# Fitting a nanobody to the loops of a MucBP domain

The site on this MucBP domain-containing protein poses a mixed chemical problem. Built mostly from loops, it sets hydrophobic side chains among amides, acids and exposed backbone. A binder has to cover the greasy parts while leaving the polar groups either a partner or access to water.

Target sequence: MIVSASTGGAKNLQQFEIMSFDFNQAATVNVKYVDTKGNQIAQGEVTYPNGANVNGTYTTGQLEIPNYKFVRMDDGTATGAKSLPATGTLTKAGDNGTVIYVYT

Starting nanobody: QVQLVESGGGLVQAGGSLTLSCVASGRTDSIHSYGWFRQAPGKEREFVAAIFRRGSDRNYADSVKGRFTISRDDAKNTVYLQMNSLKPEETAVYYCAASTYRYLALYPELYDYWGQGTQVTVSS

Predicted complex (target, then binder):
Amino acid sequence: MIVSASTGGAKNLQQFEIMSFDFNQAATVNVKYVDTKGNQIAQGEVTYPNGANVNGTYTTGQLEIPNYKFVRMDDGTATGAKSLPATGTLTKAGDNGTVIYVYT
Amino acid sequence: QVQLVESGGGLVQAGGSLTLSCVASGRTDSIHSYGWFRQAPGKEREFVAAIFRRGSDRNYADSVKGRFTISRDDAKNTVYLQMNSLKPEETAVYYCAASTYRYLALYPELYDYWGQGTQVTVSS
């Protein structure tokens, strides 16, 4: 172990990288509004109350779409993918997955 | 209560470019999003692109991604469609639409206001 090289310099550099990394890690989710065959009806917005970053929160909402009735979050039967929860935590940098509202 | 007027259509050779414009007037403060649709002879009106009146989110039909760009100038109540690398099958009447719903709709029946359309003809 190179702890003997444990000068303040190495520690400070590692601490600086950790702080910088935390502030710069963008994270997002996608949201889709589809029919039971997986055809997209609409695109809404994702809300990031604490910013779109790792450990932040994302929220989405059900839309009122004329002549369509919400039936479920996708369990895989409409698009082939299981929906993320409507709200949740951004757990990793980059794309965290997709929230999928299914309508009939 | 909202009027939409398209312009910029015309004849262009395959591989060429056109910019369509759509000017909104009237109660434009009620508009939340704009869309472009097109209708070729004998076909249904199909989605091309949509943009929120405020914010940065946009949506494009898969067939036009990377070639078409929707944009807006909110101060002028104008939405644009830049069409590059045009193909003959993109010959159609192009329609501007506006919605009061707080989402980007991909189906024509979800739009409240429509322009008269502008013809785009792409020659091979």

All structures here, and all verdicts on binding, are computed rather than measured. Numbering runs sequentially along each chain and follows no antibody scheme.

In the starting model, the binder's CDR3 residues Leu104 and Leu106 form backbone-to-backbone hydrogen bonds with target Gln43 and Ile41, respectively. Binder Tyr101, Tyr103 and Leu110 together cover target Ala42, Leu63, Ile65 and Pro66, while binder Tyr107 rests against target Ile41 and Tyr68. CDR2 meets target Gln43 and Glu45. This design is the first lead, and each candidate is made from and compared with the current lead.

## CDR2 and the aromatic residues of CDR3

The first candidate combines p.Phe52Asn and p.Asn59Asp, and predicted binding is much weaker. In the lead, binder Phe52 lies against target Glu45, and binder Asn59 hydrogen-bonds to target Gln43. The candidate cannot be placed reliably, but removing a ring while adding an acid near an already acidic region is plausibly costly.

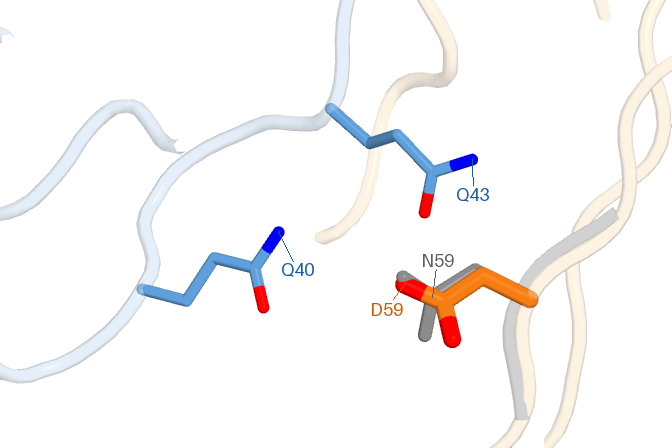
The mutation p.Asn59Asp is overlaid on the lead's pose near target Gln40 and Gln43, with the old side chain gray, the new one orange and target residues blue. In every panel, a dashed line is a polar contact in that particular model; some don't hold up in repeat predictions, and the text doesn't count them.

Pairing p.Tyr103Trp with p.Leu110Val is predicted to diminish binding greatly. Both original CDR3 residues touch target Ile65, with Tyr103 also covering target Ala42 and Leu63, and Leu110 reaching target Pro66. No dependable pose emerges to show whether the larger ring or the shorter valine is responsible.

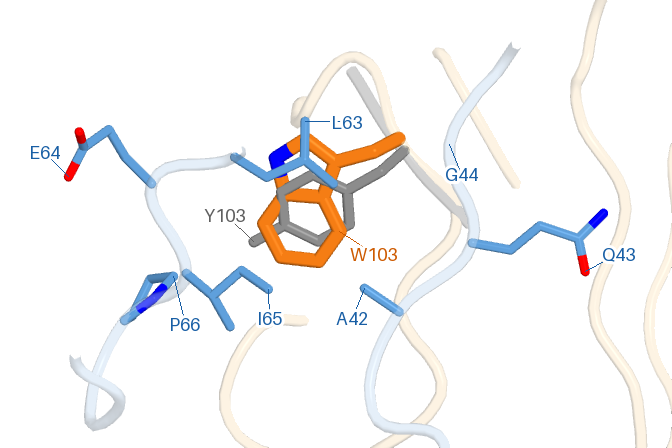
The mutation p.Tyr103Trp is shown with target Ala42, Leu63, Ile65 and Pro66.

With p.Asp57Thr and p.Tyr103Leu, the nanobody is expected to be a weaker binder. Thr57 in CDR2 removes a negative charge near target Glu45 and touches target Gln43, and binder Phe52 gains contact with target Gly44. However, Leu103 keeps target Ala42 and Leu63 without reaching Ile65, and binder Arg58 loses its backbone hydrogen bond to target Gln43. These losses may outweigh any relief from repulsion.

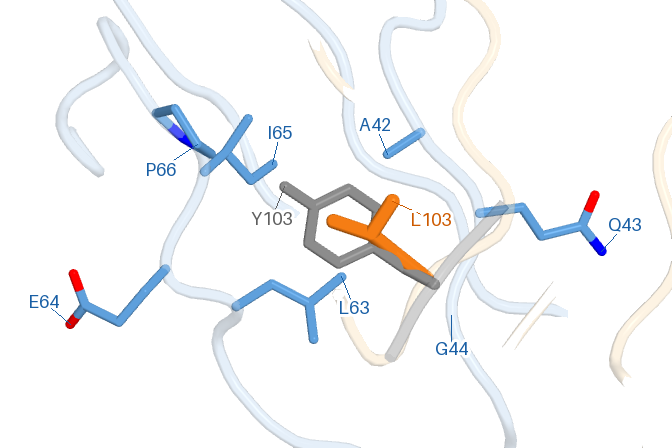
Target Ala42, Leu63 and Ile65 surround the site of p.Tyr103Leu.

The next candidate carries p.Tyr101Phe and p.Tyr107Arg, and predicted binding is stronger. Phe101 stays on target Pro66 without the hydroxyl. Arg107 still lies along target Ile41, as tyrosine does, but also forms a salt bridge with target Asp35 and hydrogen-bonds to target Tyr68. Arginine's hydrocarbon stem and charged tip seem well matched to this mixed surface, although neither mutation is tested alone.

Elsewhere, binder Tyr103 gains a hydrogen bond to the backbone of target Glu64, and binder Glu109 gains one to target Tyr68. Binder Phe52 and Tyr103 ease off target Glu45 and Ile65, respectively, and binder Arg58 loses its backbone hydrogen bond. Both mutations are carried forward in the current lead.

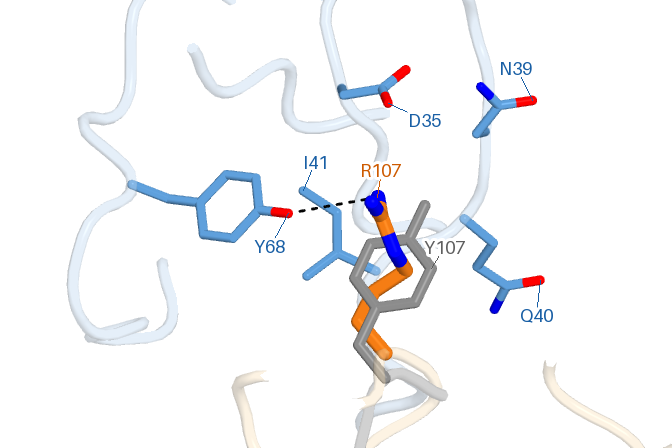
The mutation p.Tyr107Arg is shown with target Asp35, Ile41 and Tyr68.

## The paired backbones and the hydrophobic patch

Together, p.Leu104Ile and p.Leu106Ile are predicted to diminish binding. Both backbone hydrogen bonds survive, Ile104 still touches target Gln43, and Ile106 still covers target Gln40, Ile41 and Ala42. The contacts therefore do not explain the result. Isoleucine branches closer to the backbone than leucine, which might make the fit less comfortable.

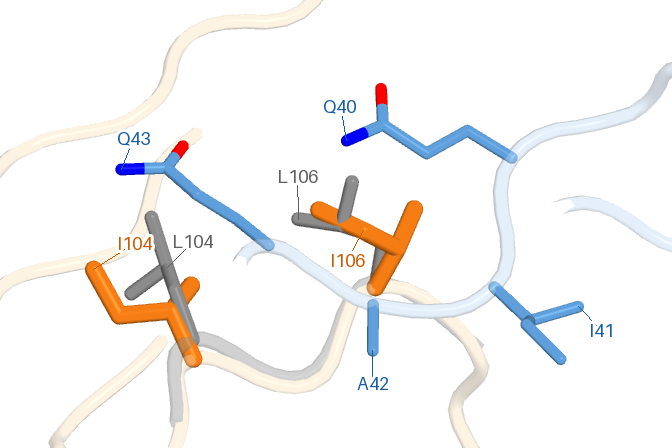
The mutations p.Leu104Ile and p.Leu106Ile appear beside target Gln40 through Gln43.

Introducing p.Tyr103Trp and p.Leu104Phe leaves predicted binding about the same. Trp103 gives up the hydrogen bond to target Glu64 but spreads onto target Ile65 and Pro66, while Phe104 keeps leucine's contacts with target Gln43. Extra packing may offset the lost polar contact. This tolerance of tryptophan casts suspicion on Val110 in the earlier pairing, though the background differs. The current lead is retained.

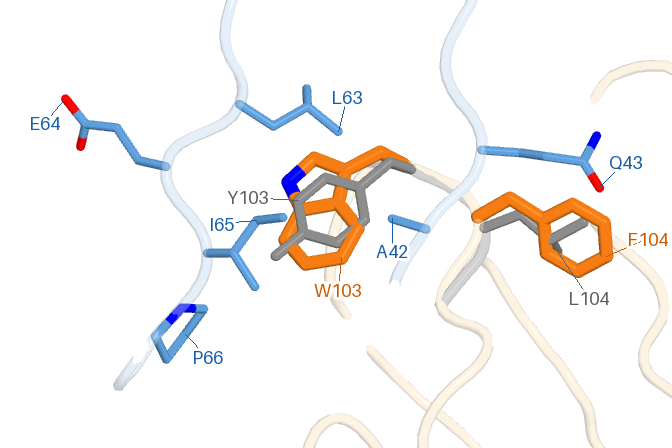
The mutations p.Tyr103Trp and p.Leu104Phe are drawn with target Ala42, Gln43 and Leu63 through Pro66.

A candidate with p.Arg58Gly and p.Leu110Phe is expected to be a much weaker binder. In the lead, binder Arg58 only grazes target Gln43, whereas binder Leu110 sits on target Ile65 and Pro66. Glycine could loosen CDR2, or phenylalanine could crowd the patch, but the modelled complex is too uncertain to decide.

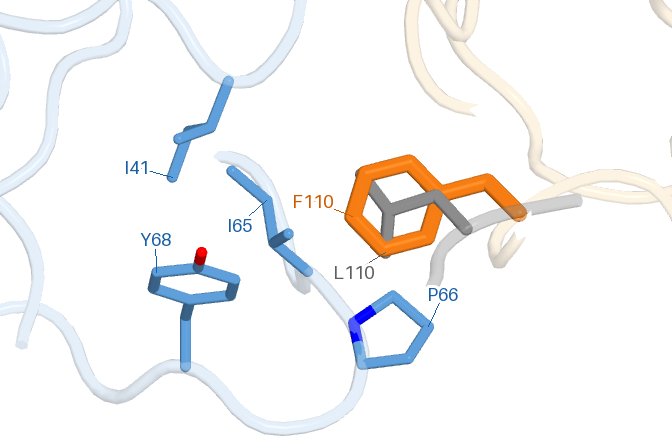
Target Ile41, Ile65, Pro66 and Tyr68 frame p.Leu110Phe.

After p.Phe101Leu and p.Tyr103Ser, predicted binding is weaker. Binder position 101 shifts from target Pro66 to Ile65. Ser103 only brushes target Ala42 and Leu63 and loses the hydrogen bond to target Glu64. Binder Leu106 also loses its packing against target Ile41, although binder Phe52 regains target Glu45. The smaller side chains probably leave too much of the patch uncovered.

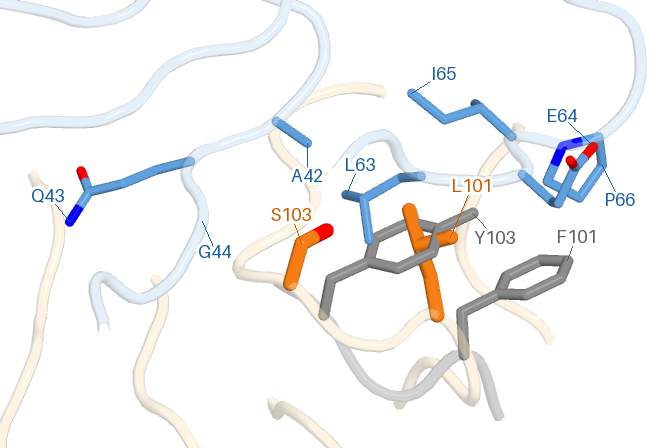
The mutations p.Phe101Leu and p.Tyr103Ser are shown with target Ala42 and Leu63 through Pro66.

## CDR1, CDR2 and the far end of CDR3

Combining p.His32Tyr and p.Arg58Tyr is predicted to boost binding. Position 32 in CDR1 makes no persistent target contact with either side chain. In CDR2, Tyr58 makes a backbone hydrogen bond to target Gln43, which Arg58 hardly reaches in the lead. Since that bond does not use the new ring, the benefit may be indirect, perhaps through loop shape, and it cannot be assigned to either mutation. This candidate becomes the current lead.

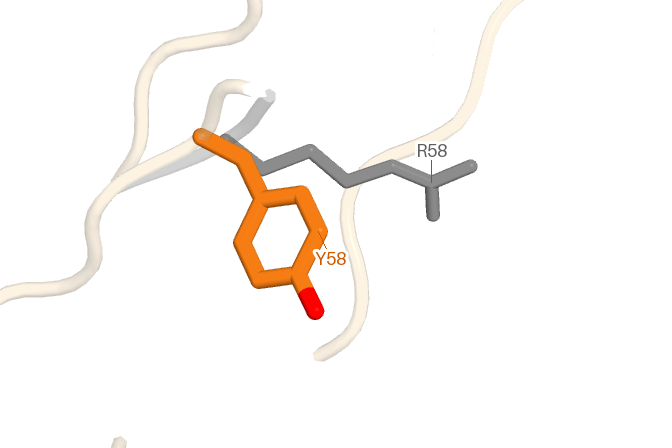
The mutation p.Arg58Tyr is shown with no target residue near enough to be drawn.

With p.Phe52His and p.Leu110Tyr, predicted binding is far weaker. In the lead, binder Phe52 has only a glancing contact with target Glu45, and binder Leu110 rests on target Ile65. The new contacts cannot be read with confidence. Valine, phenylalanine and tyrosine at position 110 all accompany large losses, suggesting a space suited to leucine, though each comes with another mutation.

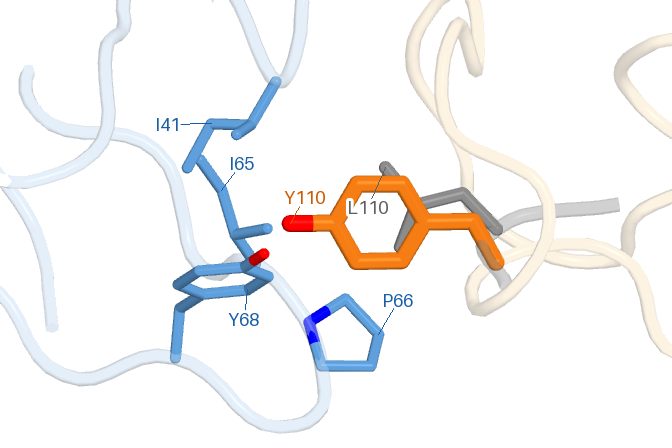
The mutation p.Leu110Tyr appears with target Ile41, Ile65, Pro66 and Tyr68.

The pair p.Leu106Tyr and p.Arg107Tyr is predicted to diminish binding sharply. Tyr106 keeps the backbone pairing and adds a hydrogen bond to target Gln40, but stops covering target Ile41 and Ala42. Tyr107 touches target Ile41 without arginine's bonds to target Asp35 and Tyr68. Binder Tyr103 and Glu109 lose their hydrogen bonds too. New packing by binder Phe52 and Phe101, and less repulsion at binder Asp57, apparently cannot compensate.

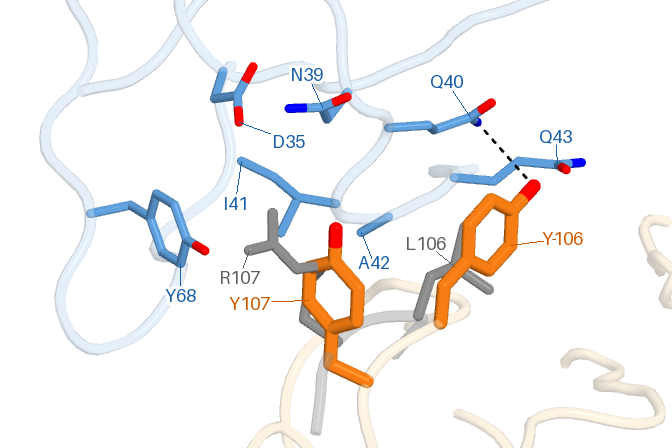
Target Asp35, Gln40, Ile41, Ala42 and Tyr68 are drawn around p.Leu106Tyr and p.Arg107Tyr.

For p.Phe52Arg with p.Tyr58Thr, predicted binding is essentially unchanged. Binder Arg52 forms a salt bridge with target Glu45, Thr58 preserves the backbone hydrogen bond to target Gln43, and binder Asn59 gains packing against that glutamine. The salt bridge may only repay the cost of taking its charges out of water, or the two mutations may cancel. Neither is carried forward.

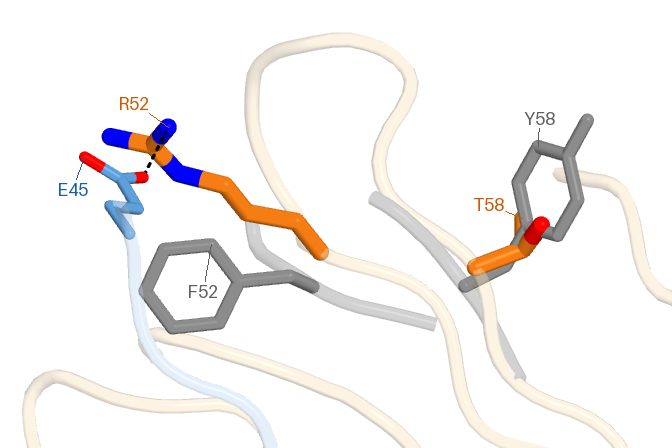
The mutations p.Phe52Arg and p.Tyr58Thr are shown with target Glu45.

## CDR3 around target Ile41 and Tyr68

The nanobody bearing p.Leu106Thr and p.Glu109Leu is expected to be a far weaker binder. In the lead, Leu106 covers target Gln40, Ile41 and Ala42, and Glu109 touches and hydrogen-bonds to target Tyr68. There is no trustworthy pose for the candidate, but threonine offers less hydrophobic surface and a leucine side chain cannot hydrogen-bond, so either change could contribute.

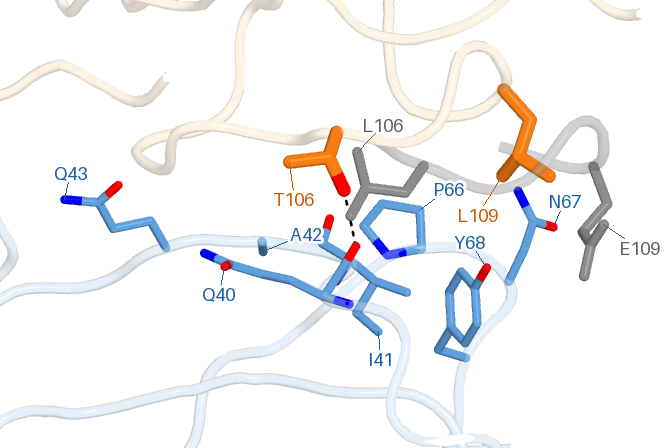
The mutations p.Leu106Thr and p.Glu109Leu appear with target Gln40, Ile41, Ala42 and Tyr68.

Predicted binding is much weaker with p.Leu104Ala and p.Arg107Gly. Alanine shortens the side chain that lies against target Gln43, and glycine removes the one that links target Asp35, Ile41 and Tyr68. The candidate's placement is uncertain, so the loss of those contacts is an inference. Glycine might also make CDR3 more flexible.

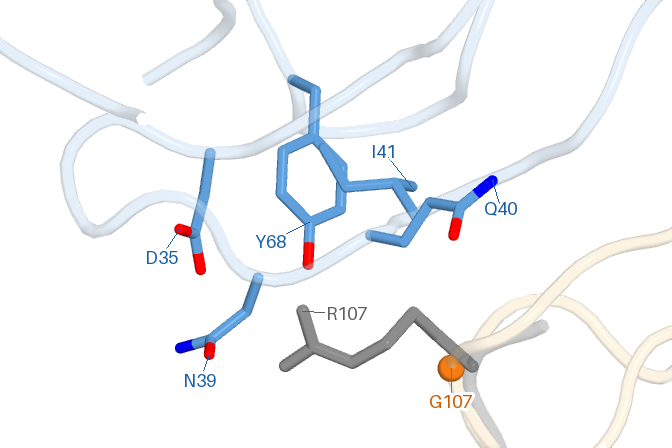
The mutation p.Arg107Gly is overlaid on the lead's pose near target Asp35, Ile41 and Tyr68.

Making p.Tyr103Phe and p.Arg107Tyr is predicted to diminish binding greatly. Phe103 adds contact with target Ile65 and Pro66 but loses the hydrogen bond to target Glu64. Tyr107 retains target Ile41 while giving up the bonds to target Asp35 and Tyr68. Broader hydrophobic contact seems a poor substitute for this set of polar interactions.

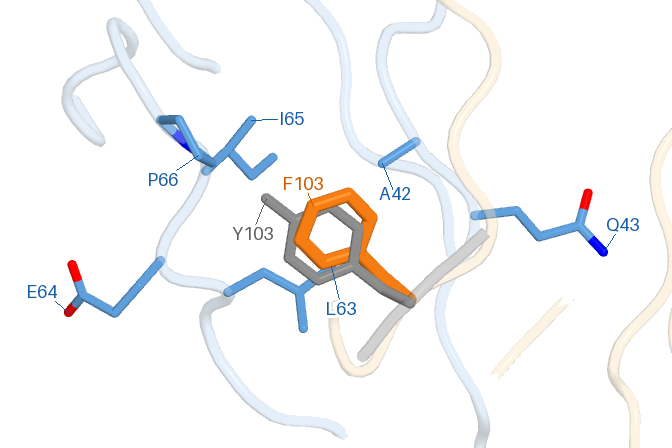
Target Ala42 and Leu63 through Pro66 surround p.Tyr103Phe.

With p.Tyr58Thr and p.Leu106Glu, the candidate is expected to be a much weaker binder. It yields no reliable complex. Binder Thr58 keeps the backbone bond to target Gln43 in an earlier, neutral candidate, so Glu106 is the likelier cause. It would put a charge where leucine covers target Ile41 and Ala42.

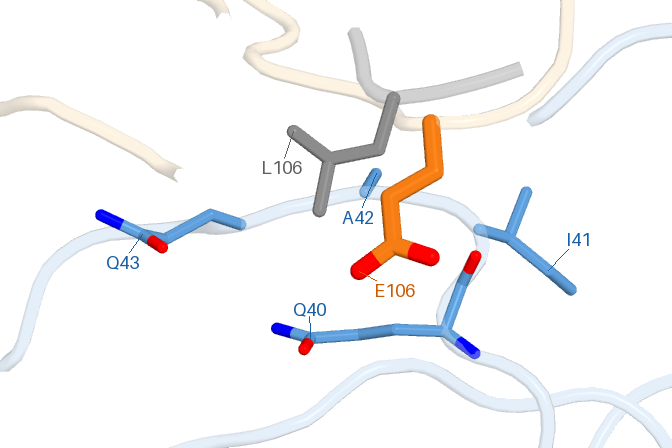
The mutation p.Leu106Glu is superimposed on the lead's pose beside target Gln40 through Gln43.

When p.Leu104Val accompanies p.Leu106Gln, predicted binding is far weaker. The lead's leucines lie along target Gln40 through Gln43, and where their replacements sit is unresolved. Valine branches near the backbone, as isoleucine does, and glutamine brings a polar amide to a largely nonpolar contact. Either could unsettle the pairing.

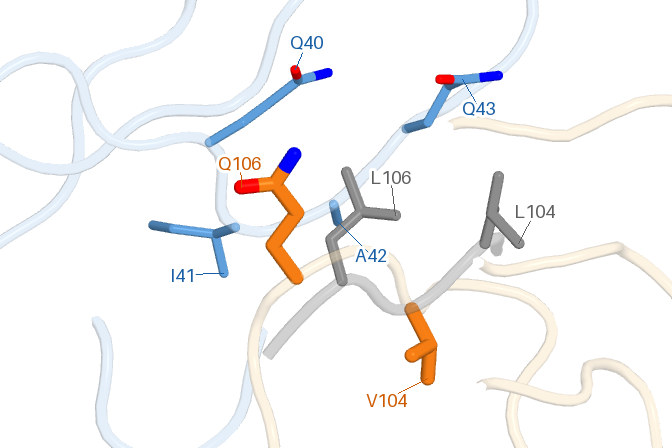
The mutations p.Leu104Val and p.Leu106Gln are laid onto the lead's pose along target Gln40 through Gln43.

The mutations p.Phe52Tyr and p.Leu106Arg are predicted to diminish binding severely. Binder Tyr52 makes fuller contact with target Glu45. Arg106 keeps the backbone hydrogen bond and touches target Gln40, but no longer covers target Ile41 or Ala42. Binder Arg107 loses its salt bridge to target Asp35, and binder Tyr103 its bond to target Glu64. Leucine at 106 may thus help position its neighbours.

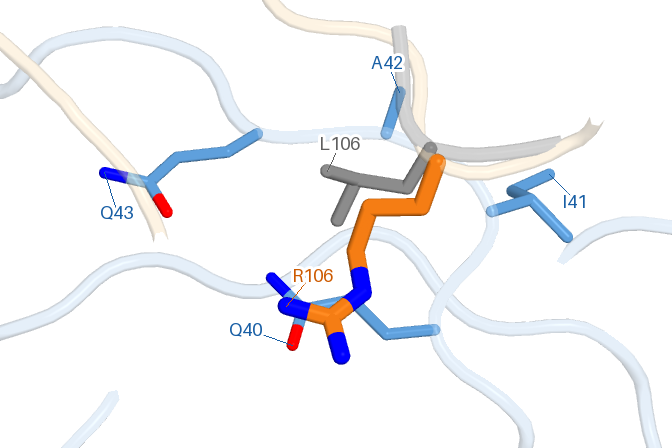
The mutation p.Leu106Arg is drawn with target Gln40, Ile41, Ala42 and Gln43.

A candidate carrying p.Leu104Glu and p.Leu106Gly is expected to be a far weaker binder. A charge replaces the leucine beside target Gln43, and the side chain over target Ile41 and Ala42 disappears. The model settles on no convincing arrangement, consistent with the backbone pairing needing hydrophobic support.

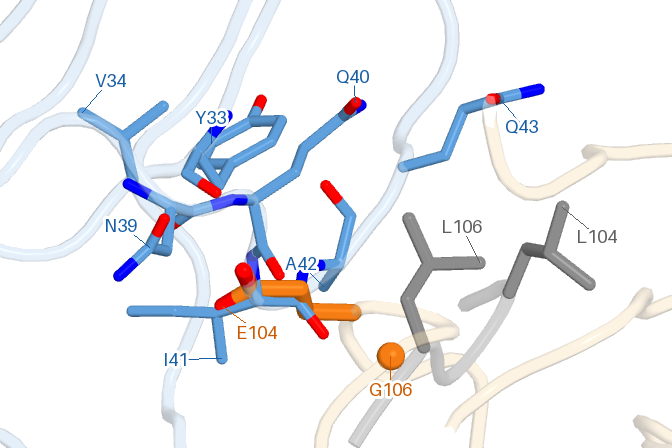
The mutations p.Leu104Glu and p.Leu106Gly are overlaid on the lead's pose near target Asn39 through Gln43.

## The whole interface

The best design overall carries p.His32Tyr, p.Arg58Tyr, p.Tyr101Phe and p.Tyr107Arg. Its predicted binding is much stronger than that of the starting nanobody, and its interface is modelled with moderate confidence.

Final nanobody: QVQLVESGGGLVQAGGSLTLSCVASGRTDSIYSYGWFRQAPGKEREFVAAIFRRGSDYNYADSVKGRFTISRDDAKNTVYLQMNSLKPEETAVYYCAASTFRYLALRPELYDYWGQGTQVTVSS

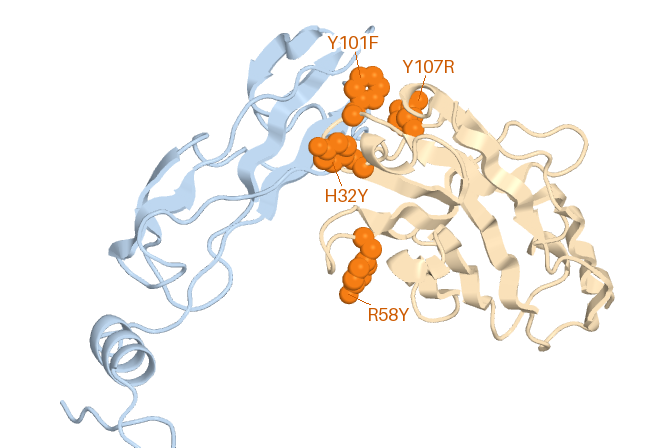
The final complex shows the target in pale blue and the binder in pale orange, with side chains that differ from the start as orange spheres.

Because the mutations come in pairs, preferences at single positions remain inferences. The predictions favor a CDR3 that pairs its backbone with target Ile41 and Gln43, supported by leucine at binder position 106 and leucine, or possibly phenylalanine, at 104. They favor arginine at 107 to span target Asp35, Ile41 and Tyr68, with binder Glu109 also engaging that tyrosine. Over target Leu63, Ile65 and Pro66, they favor aromatic rings at binder positions 101 and 103 and leucine at 110. Tyrosines at binder positions 32 and 58 are favored as a pair, while an added salt bridge to target Glu45 brings no evident gain.

The changes to avoid, on these predictions, are replacing Leu106 or Leu110, giving up Arg107, shrinking position 103 to a nonaromatic residue, and putting a small, acidic or beta-branched side chain at 104.